# Mutating a nanobody against a (S)-ureidoglycine aminohydrolase cupin domain-containing protein

The target is a (S)-ureidoglycine aminohydrolase cupin domain-containing protein from Microbacteriaceae.

Target sequence: MSELLPAGTNAAVRATETGIELEAVPTADVVAGDPRQGIAELGTIGDCEAGIWELREGTTTDTEVDELFVVLSGGATIELLDGPGVEAGTVFEVAAGDVMRLVAGTRTKWTVPDHIRKVYLSEQ

Starting nanobody, numbered sequentially rather than by an antibody scheme: EVQLVESGGGLVQAGESLRLSCAASGSIPDFRRTGWYRQPPGKQREGVAAILRGLFKVYAESVKGRFAISKANAKNTVYLQMNSLRPEDTAVYYCKVSKNGRKYWGQGTQVTVSS

Predicted starting complex, target first:
């Protein structure tokens, strides 16, 4: 496995320009379009993992894990559908520079007009 | 709480294939984070392949294109298909699952590749 910033090294990457192999979002998770996604693995800090994720144009659903992320480029509309303590229909619009927390077990719908690229930190 | 049992190791000749299995027992593990690691003789344990965030498959550079990780949720099992095996792939192979911040390891299965 190729971590770009392995534990125990002093290193940097330009996350906005890191190459990411994209693959189709699983059909069961596609609501509209032909969205593609991928990640680049950064590394770990303690019990958390960090990576760069990109999602291209389309509408998808997902079940979230505990995570903080920052948007590097593009944006998305994120609707909360269900989950612990969730008010269904709550909508967030995120763009470059925004930071968001996702709570484990939350069902979300992501509408991406072009792309979204984010750096995330989540529990392993 | 989660127990993992690896199988499918053995002695093979270079160029042959093996398929490792990792069956979970006790409770259904969170397949959102599952991986295979190996410990070659006299070396530290190293990552081989993983499924990240329940979906994304990643591989060590040394095995990319030859090994394939997969899972069968209905069978509660994770697989490692190892093709075009080389002597340097000789190691004890371990599976690992992460669930709710906890890490679970199998006891390992030996893979030996002779030239």
């Amino acid at each position: 496995m190729s971590e770009l910033l392995p534990a125990g090294t002093n290193a940097a990457v330009r996350a906005t320009e890191t190459g990411i192999e994209l693959e189709a979002v699983p059909t069961a998770d596609v609501v509209a379009g032909d969205p593609r996604q991928g990640i680049a693995e950064l590394g770990t800090i303690g019990d958390c993992e960090a990576g760069i994720w990109e999602l291209r144009e389309g509408t998808t659903t997902d079940t979230e894990v505990d995570e903080l992320f920052v948007v590097l480029s593009g944006g998305a509309t994120i609707e909360l559908l269900d989950g612990p303590g969730v008010e269904a229909g709550t909508v967030f619009e995120v763009a470059a520079g925004d930071v968001m927390r996702l709570v484990a077990g939350t069902r979300t719908k992501w509408t991406v007009p072009d792309h979204i690229r984010k750096v995330y930190l989540s529990e392993q | 709480e989660v127990q993992l049992v690896e199988s499918g190791g053995g002695l093979v000749q270079a160029g042959e294939s093996l398929r490792l299995s990792c069956a979970a027992s006790g409770s259904i593990p969170d397949f959102r984070r599952t991986g295979w690691y190996r410990q070659p003789p006299g070396k530290q344990r190293e990552g081989v392949a993983a499924i990240l965030r329940g979906l994304f498959k990643v591989y060590a550079e040394s095995v990319k294109g030859r090994f394939a990780i997969s899972k069968a949720n209905a069978k509660n099992t994770v697989y490692l298909q190892m093709n075009s095996l080389r002597p340097e792939d000789t190691a004890v192979y371990y599976c690992k699952v992460s669930k709710n911040g906890r890490k679970y390891w199998g006891q390992g299965t030996q893979v030996t590749v002779s030239s």

The structures and binding effects described here are all model predictions, and experiments might show something different.

Design 1. The nanobody mutations R53H+V58L are predicted to diminish binding. In the starting design, R53 in CDR2 forms a salt bridge with target E67 and lies against target Y120, despite the like charge of target K118 nearby. Framework V58 rests on target M1. The mutant cannot be placed reliably on the target, so its contacts are unknown. A shorter, mostly neutral histidine would probably give up the salt bridge, but either mutation could be responsible. The starting design remains the parent sequence.

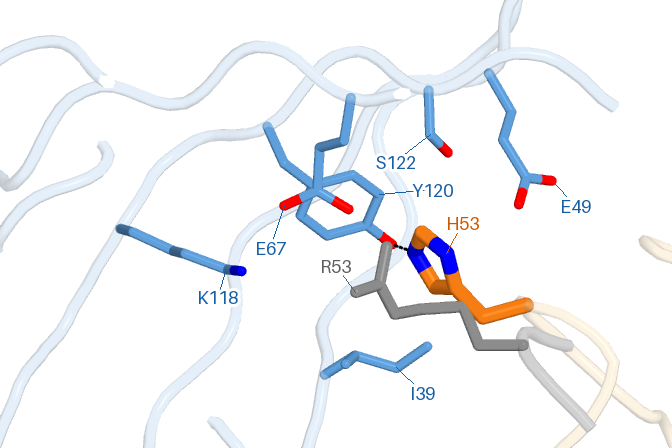
R53H is shown with the old side chain in gray, the new one in orange, and target residues including E67, K118 and Y120 in blue. Throughout, dashed lines are the polar contacts of just the one model drawn; the discussion ignores those that don't recur across predictions.

Design 2. G101Y+R102K, in CDR3, is predicted to boost binding. G101 only grazes target E123 and Q124, whereas the tyrosine lies against target D47, C48, D66 and E123 and hydrogen bonds to D66. The neighboring nanobody backbone also engages, with K99 bonding to the backbone of target Q124 and N100 to target E123, while nanobody R32 gains contact with Q124. Neither arginine nor lysine at 102 makes a lasting contact. The ring and its hydroxyl offer a plausible explanation, although this pair does not separate the mutations. Both enter the parent sequence.

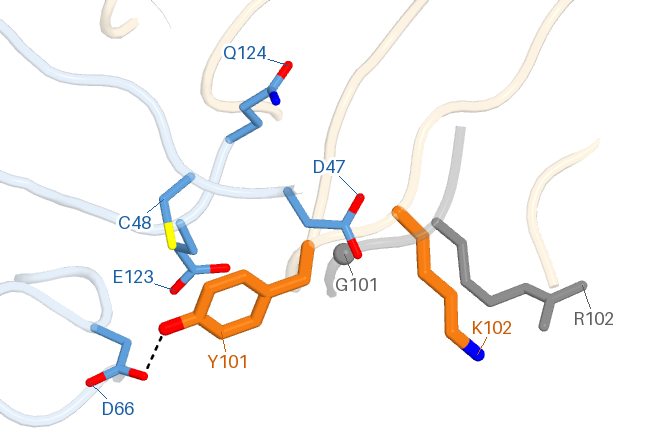
G101Y+R102K is shown beside target D47, C48, D66, E123 and Q124.

Design 3. Adding R32N+G54K boosts predicted binding again. In CDR1, R32 has a salt bridge with target E49 and contacts with target V65 and Q124, and the smaller asparagine instead hydrogen bonds to target E123. In CDR2, G54 has no persistent partner, and the lysine just brushes target T63 and V65. Nanobody R53 gains a hydrogen bond to target S122, while nanobody L55 leaves target P26. Moving a positive charge between loops may suit this acidic surface, but the contacts do not say which mutation helps. Both are carried forward.

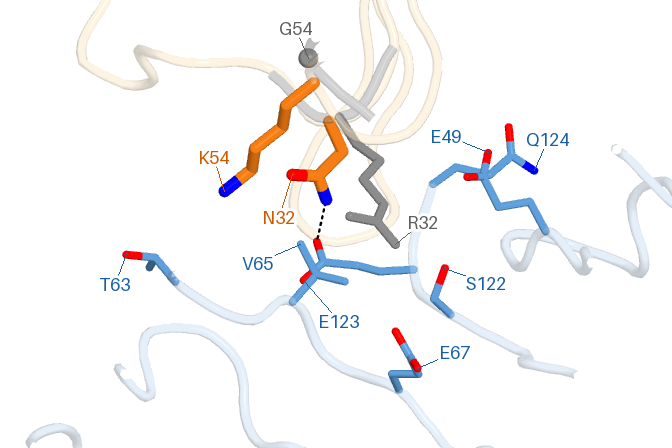
R32N+G54K is shown with target residues including E49, T63, V65, E123 and Q124.

Design 4. Y101Q is predicted to diminish binding sharply. It removes the CDR3 ring that covers target D47, C48, D66 and E123, along with the tyrosine's hydrogen bond to D66. No dependable arrangement of the mutant complex emerges. Glutamine can also form hydrogen bonds, so the result suggests that a flexible polar group is a poor substitute here for a broad, rigid ring.

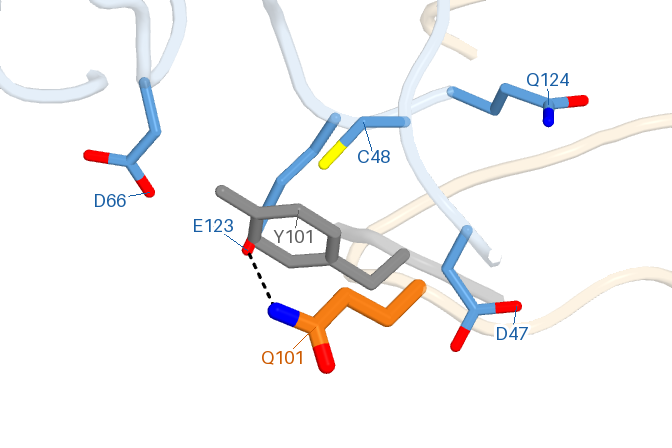
Y101Q is shown among target D47, C48, D66, E123 and Q124.

Design 5. With S98A+N100Y in CDR3, predicted binding is greatly diminished. In the parent sequence, S98 sits against target Q124, and N100 uses its backbone to hydrogen bond to target E123. A tyrosine could in principle keep that bond, but its bulk may disturb the loop, and alanine drops the serine hydroxyl. The mutant's placement is too uncertain to check either idea.

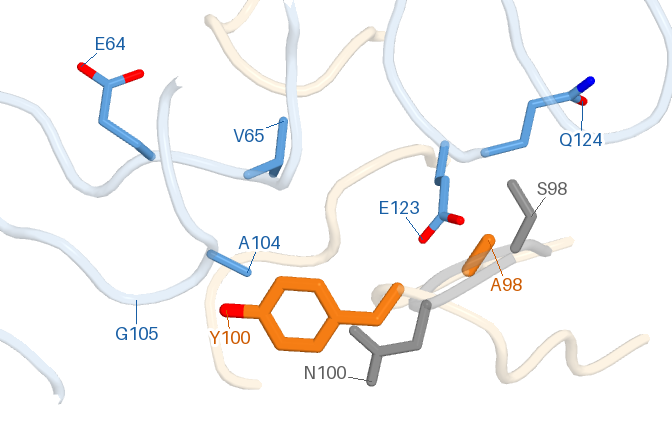
S98A+N100Y is shown with target residues including V65, A104, E123 and Q124.

Design 6. The single CDR2 mutation L52Y is expected to diminish binding severely. The leucine fits against I39 and E41 on a target strand, with I39 providing a natural hydrophobic partner. The tyrosine version has no trustworthy bound position. A longer, flat side chain with a polar tip may simply be the wrong shape for this spot.

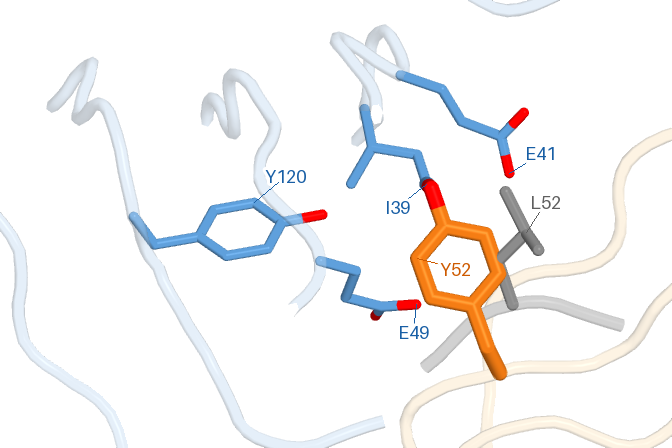
L52Y is shown near target I39, E41, E49 and Y120.

Design 7. L52T+K103D is also predicted to diminish binding by a wide margin. Threonine offers less hydrophobic surface than leucine to target I39 and E41. In CDR3, K103 lightly touches target D47 and Q124, so an aspartate would bring negative charge near an acid. Either could hurt, and the modelled complex is too uncertain to distinguish them.

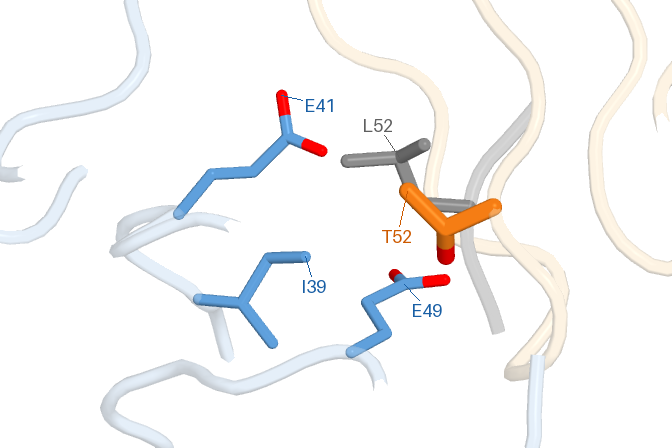
L52T is shown near target I39, E41 and E49.

Design 8. Combining Y101G+K103S strongly diminishes predicted binding. Glycine removes the entire side chain that lies on target D47, C48, D66 and E123, and serine removes a positive charge near D47. The nanobody finds no convincing position on the target. Given design 4, losing the tyrosine is probably enough to explain this, though K103S may contribute.

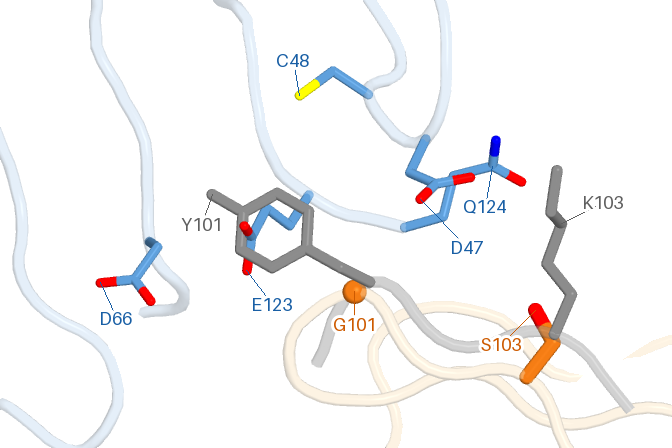
Y101G+K103S is shown with target D47, C48, D66, E123 and Q124.

Design 9. L55G, in CDR2, is predicted to boost binding. The leucine only skims target E23 and Q37, and the glycine still skims E23, so the notable changes lie elsewhere. Nanobody R53 leaves target E67 and the like charge of K118, forming salt bridges with target D62 and E64 and a hydrogen bond to the backbone of target T63. Nanobody L52 loses its contact with target E41. Glycine permits backbone angles that leucine disfavors, which may let the loop deliver its arginine to a more favorable acidic patch. This design becomes the parent sequence.

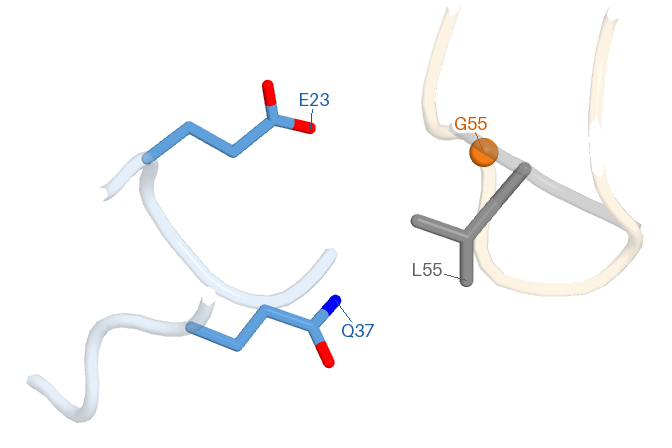
L55G is shown beside target E23 and Q37.

Design 10. Predicted binding diminishes with R53N+K103L. Asparagine at 53 keeps the contact with target V65 but loses the salt bridges to target D62 and E64 and the bond to T63. Leucine at 103 rests on target Q124 in place of the lysine's salt bridge with target D47. The backbone bond from nanobody N100 to target E123 also disappears. Both mutations remove a positive charge paired with acid, so both may share the cost.

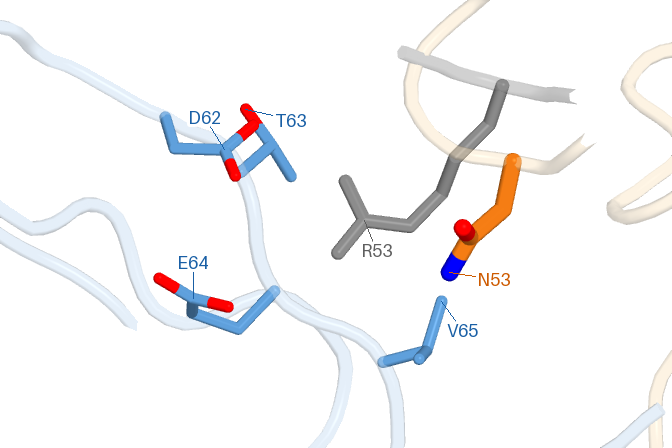
R53N is shown with target D62, T63, E64 and V65.

Design 11. On its own, Y101G is predicted to diminish binding greatly. The glycine retains a backbone hydrogen bond with target Q124, but the packing against target D47, D66 and E123 and the hydrogen bond to D66 are gone. The losses spread: nanobody N32 and N100 no longer bond to target E123, and nanobody R53 loses its salt bridge with target E64. This isolates the tyrosine's importance and suggests that it helps hold the other loops in register.

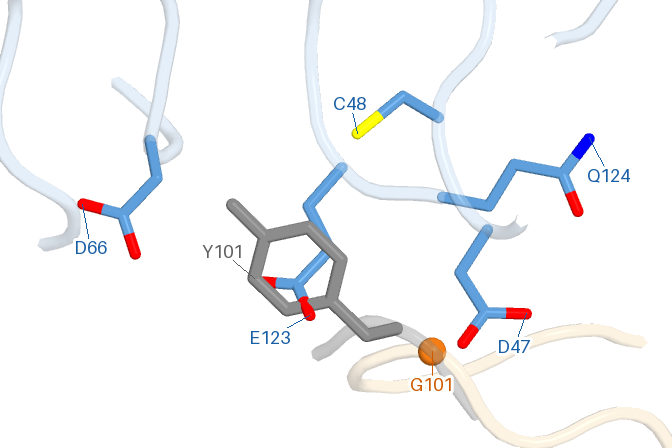
Y101G is shown among target D47, C48, D66, E123 and Q124.

Design 12. F56I, in CDR2, leaves predicted binding essentially unchanged. The phenylalanine spreads over target E23, Q37, G38, I39 and W53, and isoleucine reaches all of these except W53. The salt bridge from nanobody K103 to target D47 is lost as well. A sizeable aliphatic side chain appears able to stand in for the ring, but the mutation brings no clear gain and the parent sequence keeps F56.

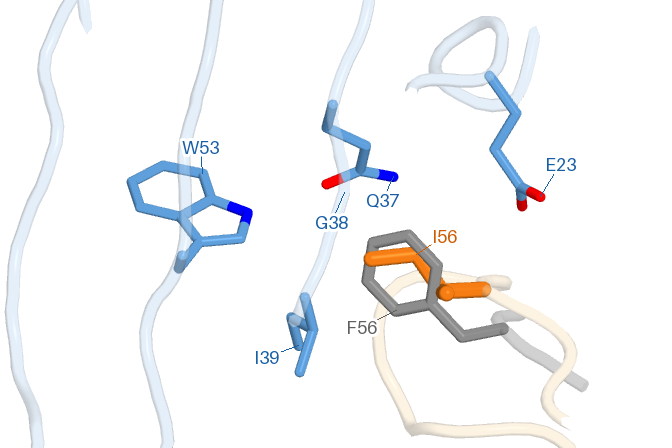
F56I is shown against target E23, Q37, G38, I39 and W53.

Design 13. F56V+Y101G is predicted to diminish binding. Valine holds on to target Q37, G38 and I39 but misses E23 and W53. G101 keeps only its backbone bond with target Q124, and nanobody N32 and N100 again release target E123. New interactions appear elsewhere: the backbones of nanobody G47 and K57 bond to target M1 and E23, respectively, and nanobody K64 pairs with target E21. These may explain why the penalty is milder than for Y101G alone.

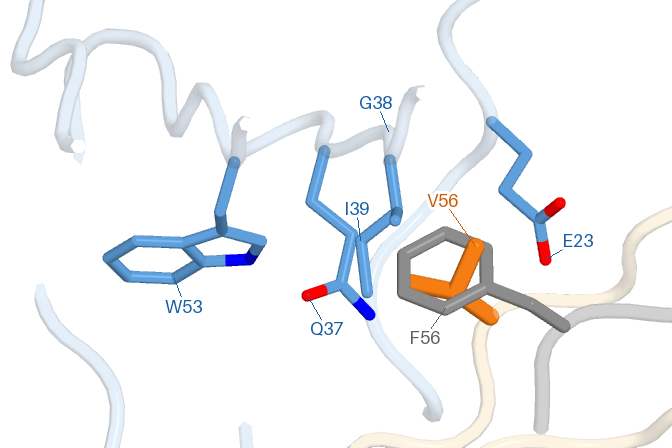
F56V is shown against target E23, Q37, G38, I39 and W53.

Design 14. The CDR3 mutation K99L diminishes computed binding. K99 makes a backbone hydrogen bond with the backbone of target Q124, whereas the leucine has only glancing contact with target E123 and Q124. The salt bridges from nanobody R53 to target E64 and from nanobody K103 to target D47 also break. Since leucine has the same backbone groups, the effect is probably indirect, through loop conformation or reduced positive charge.

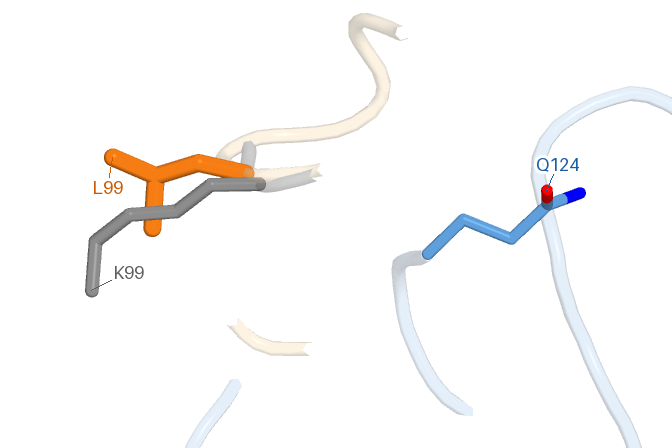
K99L is shown next to target Q124.

Design 15. R53H+Y101G is expected to diminish binding steeply. Histidine stays against target V65 but makes none of the arginine's polar interactions with target D62, T63 and E64. Glycine again preserves just the backbone bond with target Q124. Nanobody N32 and N100 lose target E123, and nanobody S98 comes away from Q124. Y101G alone already carries a large penalty, so the histidine's share is unclear.

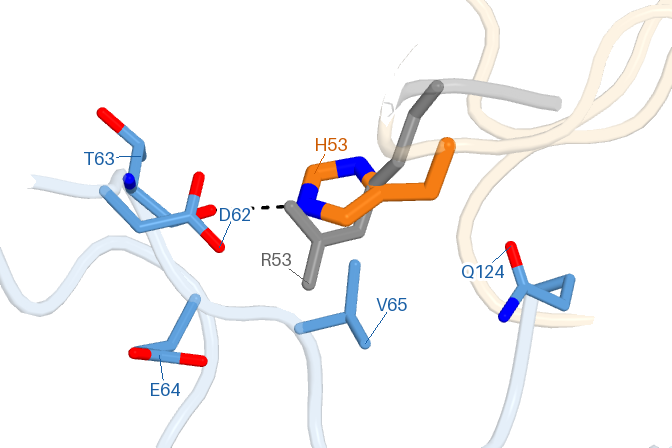
R53H is shown with target D62, T63, E64, V65 and Q124.

Design 16. With N100V, binding is predicted to diminish drastically. The backbone of this CDR3 asparagine hydrogen bonds to target E123 and to the backbone of target Q124. The mutant complex is too poorly defined to read new contacts. Asparagine readily adopts turn conformations that the branched valine resists, so a distorted loop is a reasonable guess, and one compatible with design 5, which includes N100Y.

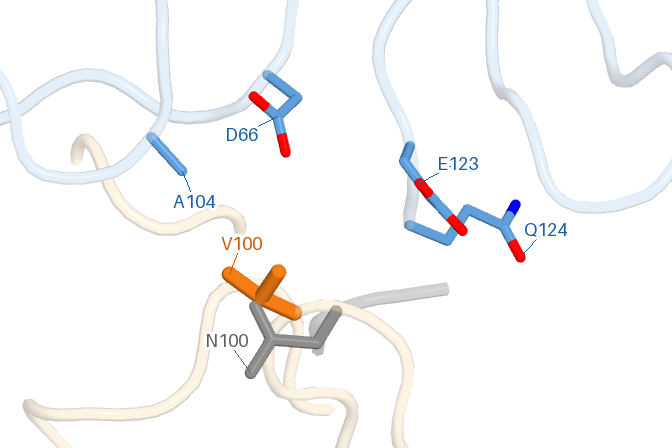
N100V is shown near target D66, A104, E123 and Q124.

Design 17. A50M+V58A heavily diminishes predicted binding. These residues lie at either end of CDR2, where A50 is in marginal contact with target M1 and V58 leans on target M1 and E41. Methionine may crowd the site while alanine removes useful packing, but with no reliable placement and neither mutation tested alone, the cause stays open.

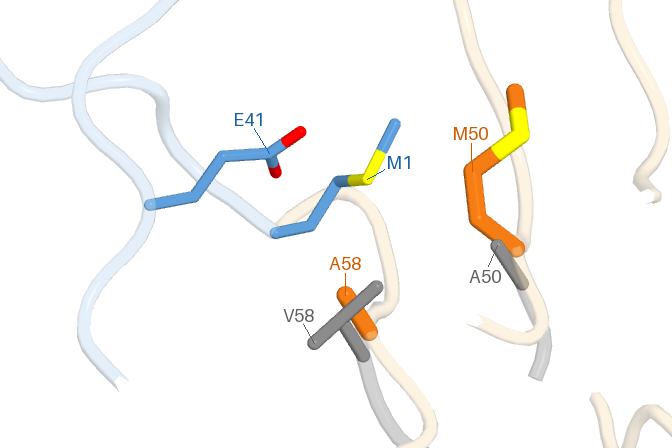
A50M+V58A is shown beside target M1 and E41.

The best design overall is design 9, which carries R32N+G54K+L55G+G101Y+R102K. It is predicted to bind far better than the starting nanobody, with moderate confidence in the modelled interface.

Final sequence: EVQLVESGGGLVQAGESLRLSCAASGSIPDFNRTGWYRQPPGKQREGVAAILRKGFKVYAESVKGRFAISKANAKNTVYLQMNSLRPEDTAVYYCKVSKNYKKYWGQGTQVTVSS

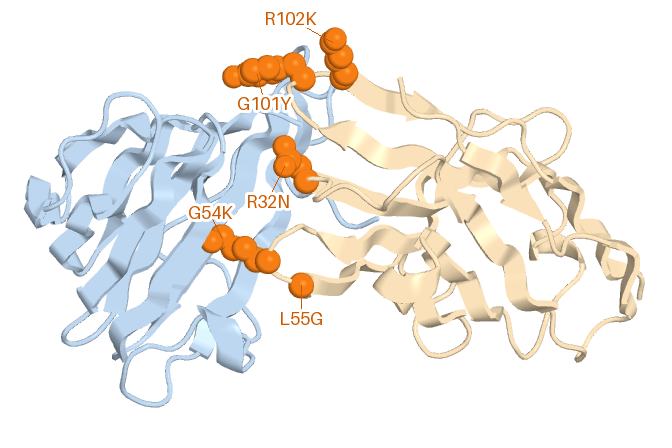
The final complex is shown with the target in pale blue, the nanobody in pale orange, and the side chains that differ from the start as orange spheres.

Above all, the predictions favor a tyrosine at nanobody position 101, lying against target D47, D66 and E123 and hydrogen bonding to D66. Beside it, the backbone of K99, N100 and Y101 bonds to the target's terminal Q124, supported by nanobody S98 against Q124 and N32 bonded to target E123. Glycine or glutamine at 101, leucine at 99 and valine at 100 are all disfavored, so even residues that interact through their backbone need care.

They also favor positive side chains facing the target's acids: nanobody R33 with target E41 and E49, R53 with target D62 and E64, K54 with target D62, and K103 with target D47, although that last pairing can lapse at little predicted cost. Glycine at 55 seems to help R53 reach its partners, and every design replacing that arginine fares worse, though always alongside another mutation.

For packing, the predictions favor a substantial hydrophobic residue at nanobody position 56, either phenylalanine or isoleucine, over target Q37, G38 and I39, with nanobody Y37 and V58 against target M1. Leucine remains the best-supported choice at 52, where tyrosine is strongly disfavored, and the combinations L52T+K103D, S98A+N100Y and A50M+V58A are likewise ones to avoid.